# Minibinder substitutions against an IraD/Gp25-like protein

The target was an IraD/Gp25-like domain-containing protein from Gammaproteobacteria.

Target sequence: MMLRESGRKIGSEIQSIEQSIADILTTPLGSRLMRRDYGSILPNLIDQPMNDALRLIIFSAVYSSILRWETRITIQRIQFAEFKKGAIVLEFDASLSSTNQPLNLNVPLQMGAIV

Starting binder sequence: SRMYEFSESQKRELKSLIREHAKAVGREEEFAPLLEPVDQPLTLNQFAIMLDKIKVYADEAPDLFDRIEDIFLDVVN

The two are predicted to dock like this:
Amino acid sequence: MMLRESGRKIGSEIQSIEQSIADILTTPLGSRLMRRDYGSILPNLIDQPMNDALRLIIFSAVYSSILRWETRITIQRIQFAEFKKGAIVLEFDASLSSTNQPLNLNVPLQMGAIV
Amino acid sequence: SRMYEFSESQKRELKSLIREHAKAVGREEEFAPLLEPVDQPLTLNQFAIMLDKIKVYADEAPDLFDRIEDIFLDVVN
Repeated sequence: MMLRESGRKIGSEIQSIEQSIADILTTPLGSRLMRRDYGSILPNLIDQPMNDALRLIIFSAVYSSILRWETRITIQRIQFAEFKKGAIVLEFDASLSSTNQPLNLNVPLQMGAIV
Repeated sequence: SRMYEFSESQKRELKSLIREHAKAVGREEEFAPLLEPVDQPLTLNQFAIMLDKIKVYADEAPDLFDRIEDIFLDVVN
């Protein structure tokens, strides 16, 4: 956490939140010995055909896992900024839970299972 | 943003299933606001939020949830 002006602190907090979201979404459920419920089903979904049914399932999984594990934000909207084999970038319209400050987050997902 | 709309038969079936699921899990008041959006065109995000609210109780009535989810997946295909 940054120890300087609130503007710099918020920028570092946003980066921390983006990294936390990436960690949650790229960690398969059950893969952590001490926290088997941490993560998401997203790694298990990625090898399926890329259609709107899969997009719906992914959005629902993202809402569920972020609601549980990243409580510093509230998500209003999710979009794919990029959706191709080996590269998914999620864009979030969100707000800080503590201040209701609006945020736009971009979270690249670096997963070998995202193919 | 693209909008999706349930068919008239899907609207009737989905509302019936949502009411039945809500009754089975004892959450009728919590689920009641989900009925009106069934009649409206919705974005994929709105579908995902709606489905996520129903999914909270899926383990308590999994067969009903599976049927609800199938309709959601069907409309976006």

All structures and binding outcomes described here were predicted computationally rather than measured.

## Round 1: Ile49Glu and Phe72Leu

With Ile49Glu and Phe72Leu, the binder ranked lower than the starting sequence. Ile49, on binder helix 3, had rested against target Tyr63, while Phe72, on helix 4, only grazed target Leu56. The variant could not be placed reliably, and the effects of the two substitutions could not be separated.

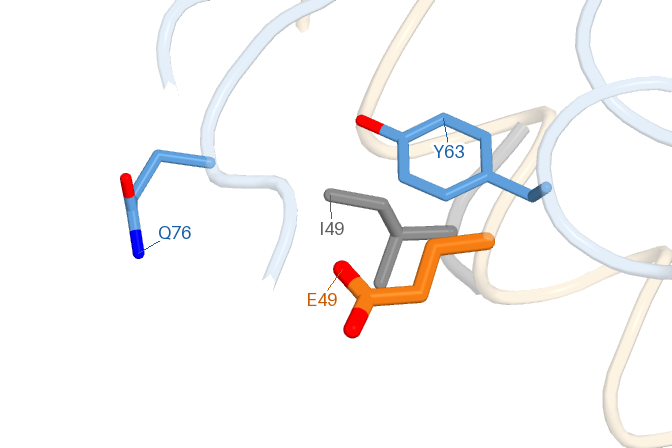
Ile49Glu, with the old side chain in gray, the new one in orange, and target Tyr63 and Gln76 in blue. In every panel, a dashed line is a polar contact in that particular model; the description keeps to bonds found in a majority of the models.

## Round 2: Asp52Gln

Asp52Gln, on binder helix 3, was predicted to bind better, and the variant became the parent sequence. The aspartate had touched target Tyr63 and hydrogen-bonded to Ser64. Glutamine lay against both and made a backbone hydrogen bond to target Ser60. Binder Ala48 and Leu51 gained contact with target Ser60 and Leu56 respectively, while binder Lys55 lost its hydrogen bond to Ser60. This uncharged patch may prefer a neutral residue to a carboxylate, which is costly to remove from water.

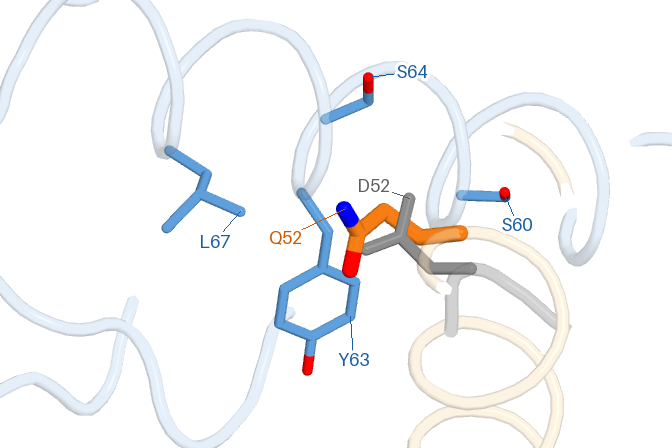
Binder Asp52Gln beside target Ser60, Tyr63, Ser64 and Leu67.

## Round 3: Ala48Gln

Ala48Gln scored far below the parent sequence. The alanine, on helix 3, had nestled against target Phe59, Ser60 and Tyr63. No dependable binding arrangement emerged for the variant, possibly because a space suited to a methyl group could not take glutamine.

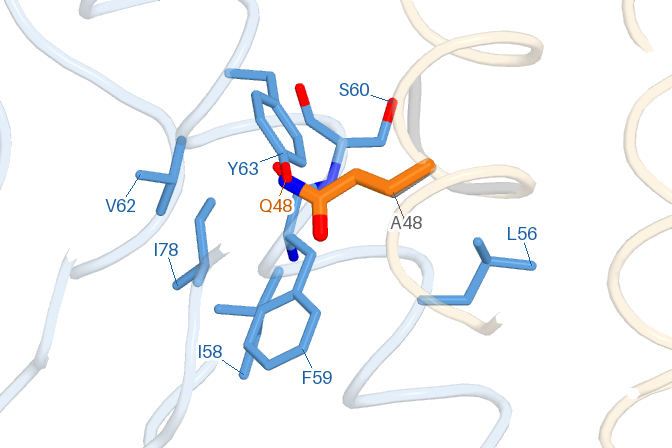
Ala48Gln, laid onto the earlier design's pose, near target Phe59, Ser60 and Tyr63.

## Round 4: Leu44Trp

The Leu44Trp variant was expected to be a much weaker binder and was dropped. Leu44, on helix 3, had sat against target Arg55, Leu56 and Phe59. The bulky indole may not have fitted there, although the modelled complex was too uncertain to show this.

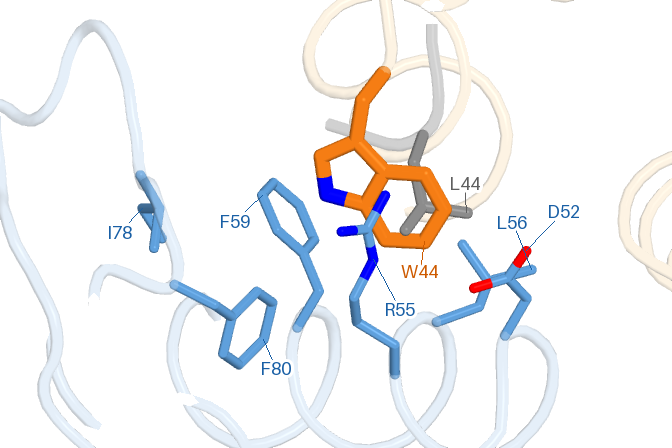
Leu44Trp among target Asp52, Arg55, Leu56 and Phe59.

## Round 5: Ala48Pro

Ala48Pro ranked far lower than the parent sequence. Proline kept the contacts with target Phe59 and Ser60 but exchanged Tyr63 for Leu56. Although some contacts formed elsewhere, binder Asn45 lost its hydrogen bond to target Tyr63, and binder Leu51 left target Leu56. Proline lacks the amide hydrogen that helices rely on, so it may have distorted helix 3.

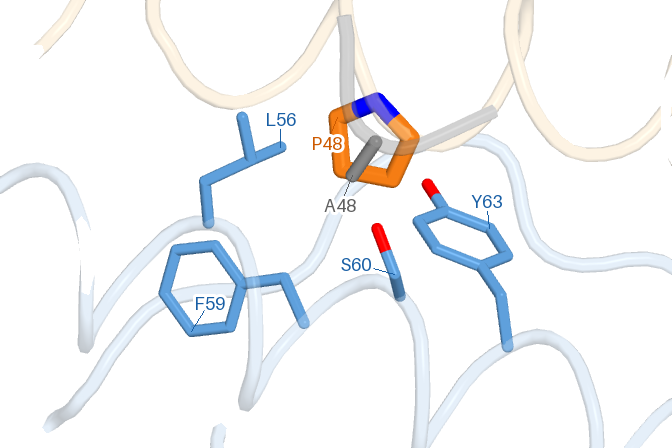
Ala48Pro with target Leu56, Phe59, Ser60 and Tyr63.

## Round 6: Leu44Tyr

With Leu44Tyr, the design was predicted to bind far more weakly, so leucine stayed. Leucine's packing against target Arg55, Leu56 and Phe59 gave way to an uncertain placement. Together with the tryptophan result, this suggested that the site had little room for aromatic rings.

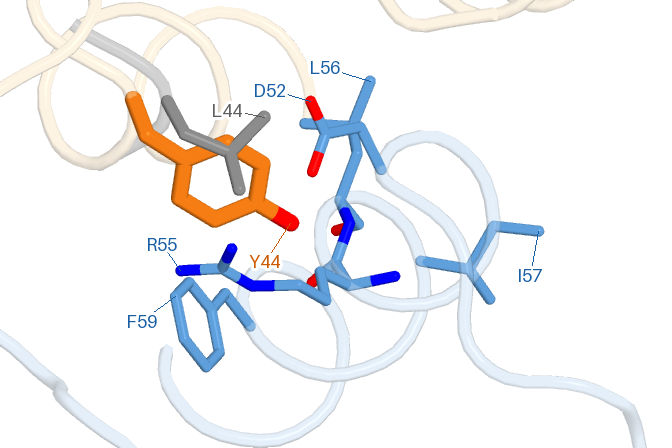
Leu44Tyr, overlaid on the earlier design's pose, near target Arg55, Leu56 and Phe59.

## Round 7: Asn45Glu

The substitution Asn45Glu scored far below the parent sequence. Asn45, on helix 3, had touched target Phe59, Arg77 and Ile78, with hydrogen bonds to Tyr63 and the Ile78 backbone. The variant gave no trustworthy complex. Glutamate is longer and its charged side chain cannot donate a hydrogen bond, so it probably could not reproduce that network.

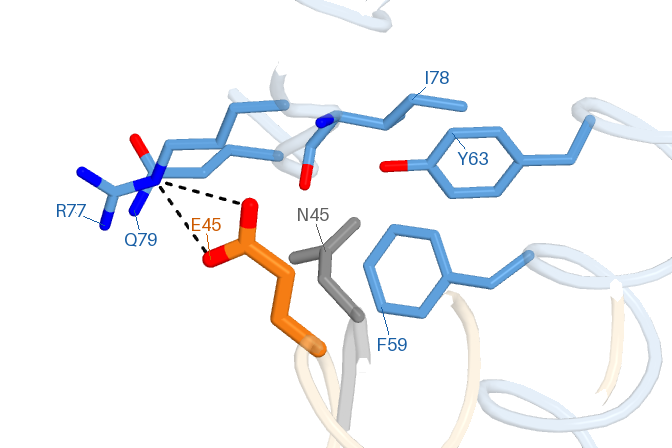
Asn45Glu beside target Phe59, Tyr63, Arg77 and Ile78.

## Round 8: Phe47Leu and Ile49Lys

Together, Phe47Leu and Ile49Lys ranked higher, and both helix 3 substitutions were carried forward. Position 47 only brushed target Leu56 before and after. Lys49 preserved isoleucine's contact with target Tyr63 and added a hydrogen bond to the backbone of target Gln76. A long hydrocarbon stem ending in a donor plausibly suited this spot, but neither substitution was tested alone.

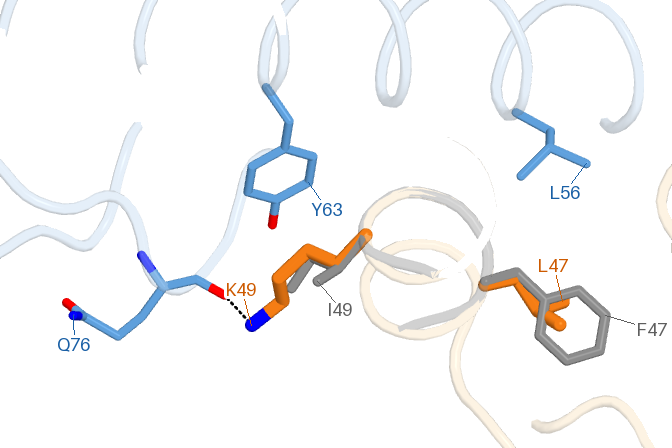
Ile49Lys and Phe47Leu with target Leu56, Tyr63 and Gln76.

## Round 9: Gln52Gly and Phe72Pro

The combination of Gln52Gly and Phe72Pro was predicted to bind worse and was not kept. Glutamine's packing against target Tyr63 and Ser64 dwindled to marginal contact, and position 72 lost its faint touch on target Leu56. Binder Lys49 switched its hydrogen bond from the backbone of target Gln76 to that of Ile75. Lost packing, a proline in helix 4, or both could have been responsible.

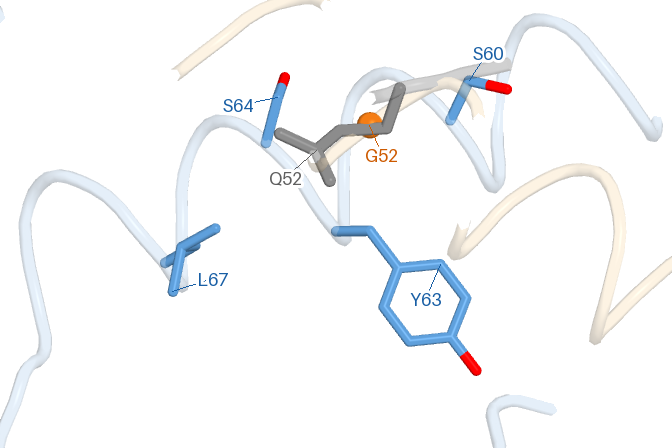
Gln52Gly near target Ser60, Tyr63, Ser64 and Leu67.

## Round 10: Leu51Val and Leu73Met

Leu51Val with Leu73Met scored below the parent sequence. On helix 3, position 51 moved its contact from target Leu56 to Ser60. On helix 4, methionine met target Ala53 and Ile57 just as leucine had. Valine's lower helix propensity or methionine's flexibility may have mattered, but the contacts did not settle the cause.

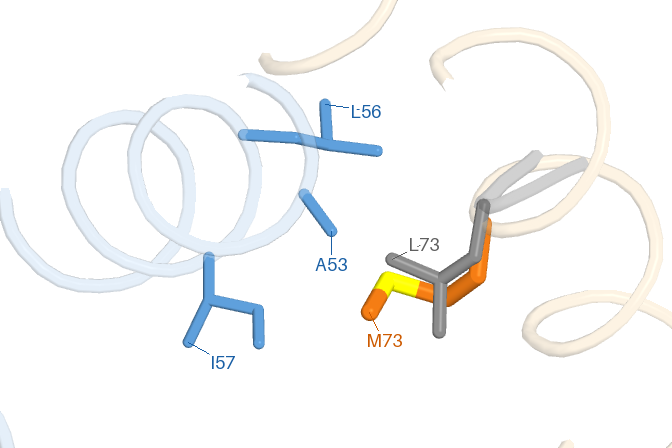
Leu73Met with target Ala53, Leu56 and Ile57.

## Round 11: Lys55His and Leu73Met

Pairing Lys55His with Leu73Met gave a design that ranked far lower than the parent sequence. Position 55, on helix 3, traded a glancing contact with target Ile41 for one with Ser64, and Met73 again kept leucine's partners, target Ala53 and Ile57. These small changes did not explain so large a drop.

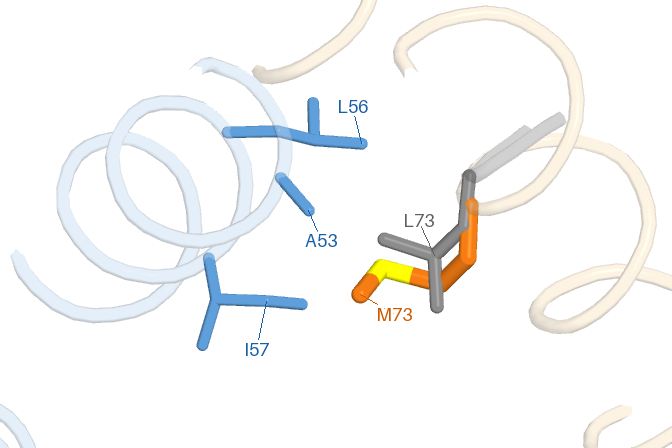
Leu73Met beside target Ala53, Leu56 and Ile57.

## Round 12: Gln52Gly and Val76Asn

The variant carrying Gln52Gly and Val76Asn was expected to be a stronger binder and became the parent sequence. Gly52 replaced glutamine's packing against target Tyr63 and Ser64 with a backbone hydrogen bond to Ser64. Val76, in the binder's terminal loop, had touched target Asp52, Ala53 and Leu56, whereas asparagine found no lasting partner.

Binder Leu51 and Lys55 gained contact with target Ser60 and Ala61 respectively, and binder Leu44 exchanged target Leu56 for Asp52. Glycine may have let helix 3 settle closer. Since Gln52Gly also appeared in round 9 on the same parent sequence, the accompanying substitution evidently mattered, and glycine's own effect remained unknown.

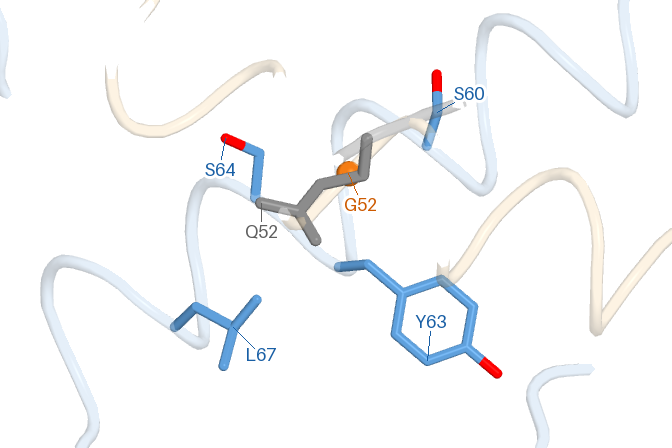
Gln52Gly with target Ser60, Tyr63, Ser64 and Leu67.

## Round 13: Ala48Glu

Ala48Glu was predicted to bind much more weakly than the parent sequence. Where alanine had met target Phe59, Ser60 and Tyr63, glutamate touched Phe59 and Phe80 and formed a salt bridge with Arg55. The binder shifted, and its Arg2 lost a salt bridge to target Asp52 while its Asn45 lost the hydrogen bond to target Tyr63. The new ion pair apparently could not make up for the displacement.

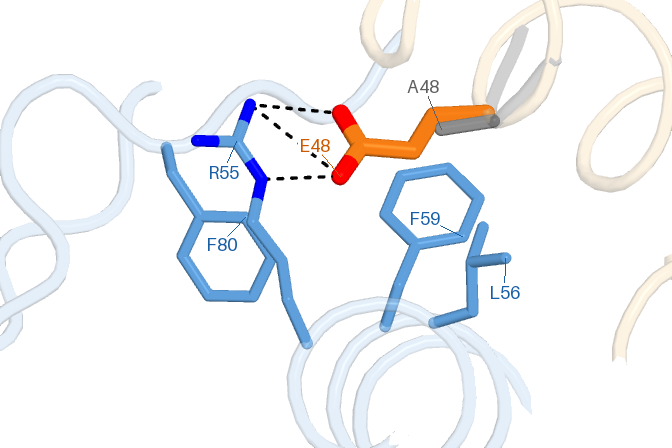
Ala48Glu, with the old binder laid onto the new pose, near target Arg55, Leu56, Phe59 and Phe80.

## Round 14: Leu44Gln

Leu44Gln ranked about level with the parent sequence, which was retained. Leucine had contacted target Asp52, Arg55 and Phe59. Glutamine stayed against Arg55 and hydrogen-bonded to the backbone of target Asp52, perhaps offsetting the lost Phe59 contact.

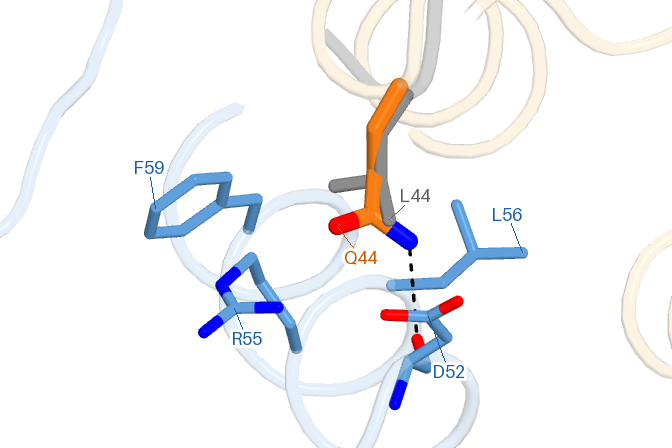
Leu44Gln among target Asp52, Arg55, Leu56 and Phe59.

## Round 15: Leu44Glu

Leu44Glu was predicted to bind more tightly and was carried forward. Glutamate gave up leucine's contact with target Asp52, kept those with Arg55 and Phe59, and added a salt bridge to Arg55. Elsewhere, binder Tyr4 lost its hydrogen bond to target Asp52, and binder Ala48 left target Ser60. Because the similarly sized glutamine had made no clear difference, the negative charge was the likely source of the gain.

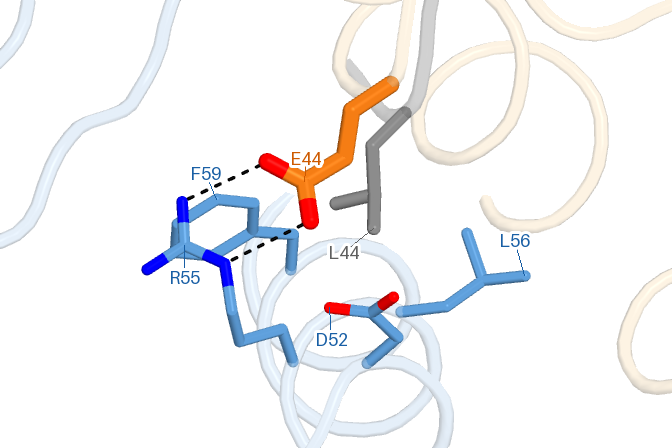
Leu44Glu beside target Asp52, Arg55, Leu56 and Phe59.

## Round 16: Lys49Arg

With Lys49Arg, the design scored about the same, and lysine stayed. Both residues lay against target Tyr63 and hydrogen-bonded to the backbone of target Ile75, suggesting that either long, basic side chain could serve.

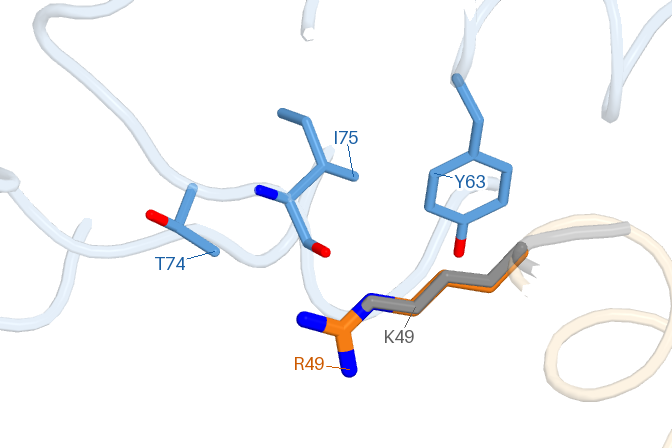
Lys49Arg with target Tyr63, Thr74 and Ile75.

## The resulting design

The best design came from round 15 and ranked far higher than the starting sequence. It carried Leu44Glu, Phe47Leu, Ile49Lys, Asp52Gly and Val76Asn, and its interface was predicted with confidence.

Final binder sequence: SRMYEFSESQKRELKSLIREHAKAVGREEEFAPLLEPVDQPLTENQLAKMLGKIKVYADEAPDLFDRIEDIFLDVNN

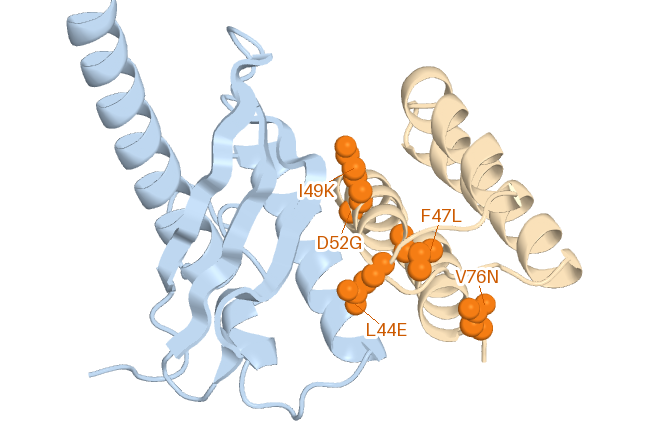
The whole final complex, with the target in pale blue, the binder in pale orange and side chains that differ from the start as orange spheres.

## What the predictions favored

Binder helix 3 carried most of the interface. The predictions favored glutamate at position 44 to pair with target Arg55, asparagine at 45 to hydrogen-bond with target Tyr63 and the Ile78 backbone, and a small alanine at 48 against target Phe59 and Tyr63. Position 49 suited lysine or arginine, which reached past Tyr63 to the target backbone. Position 52 appeared to prefer a neutral residue, either glutamine or, alongside Asn76, glycine.

Binder Leu51, Lys53, Lys55 and Val56 extended the interface across target Ser60, Ala61, Ser64 and Leu67. Outside helix 3, binder Arg2 paired with target Asp52, and binder Leu73 covered the target's hydrophobic Ala53, Leu56 and Ile57.

The predictions most clearly disfavored large aromatics at binder position 44, glutamate at 45, and longer side chains or proline at 48. Glu49, Val51, His55, Leu72, Pro72 and Met73 appeared only in lower-ranking pairs, so the case against each was less certain.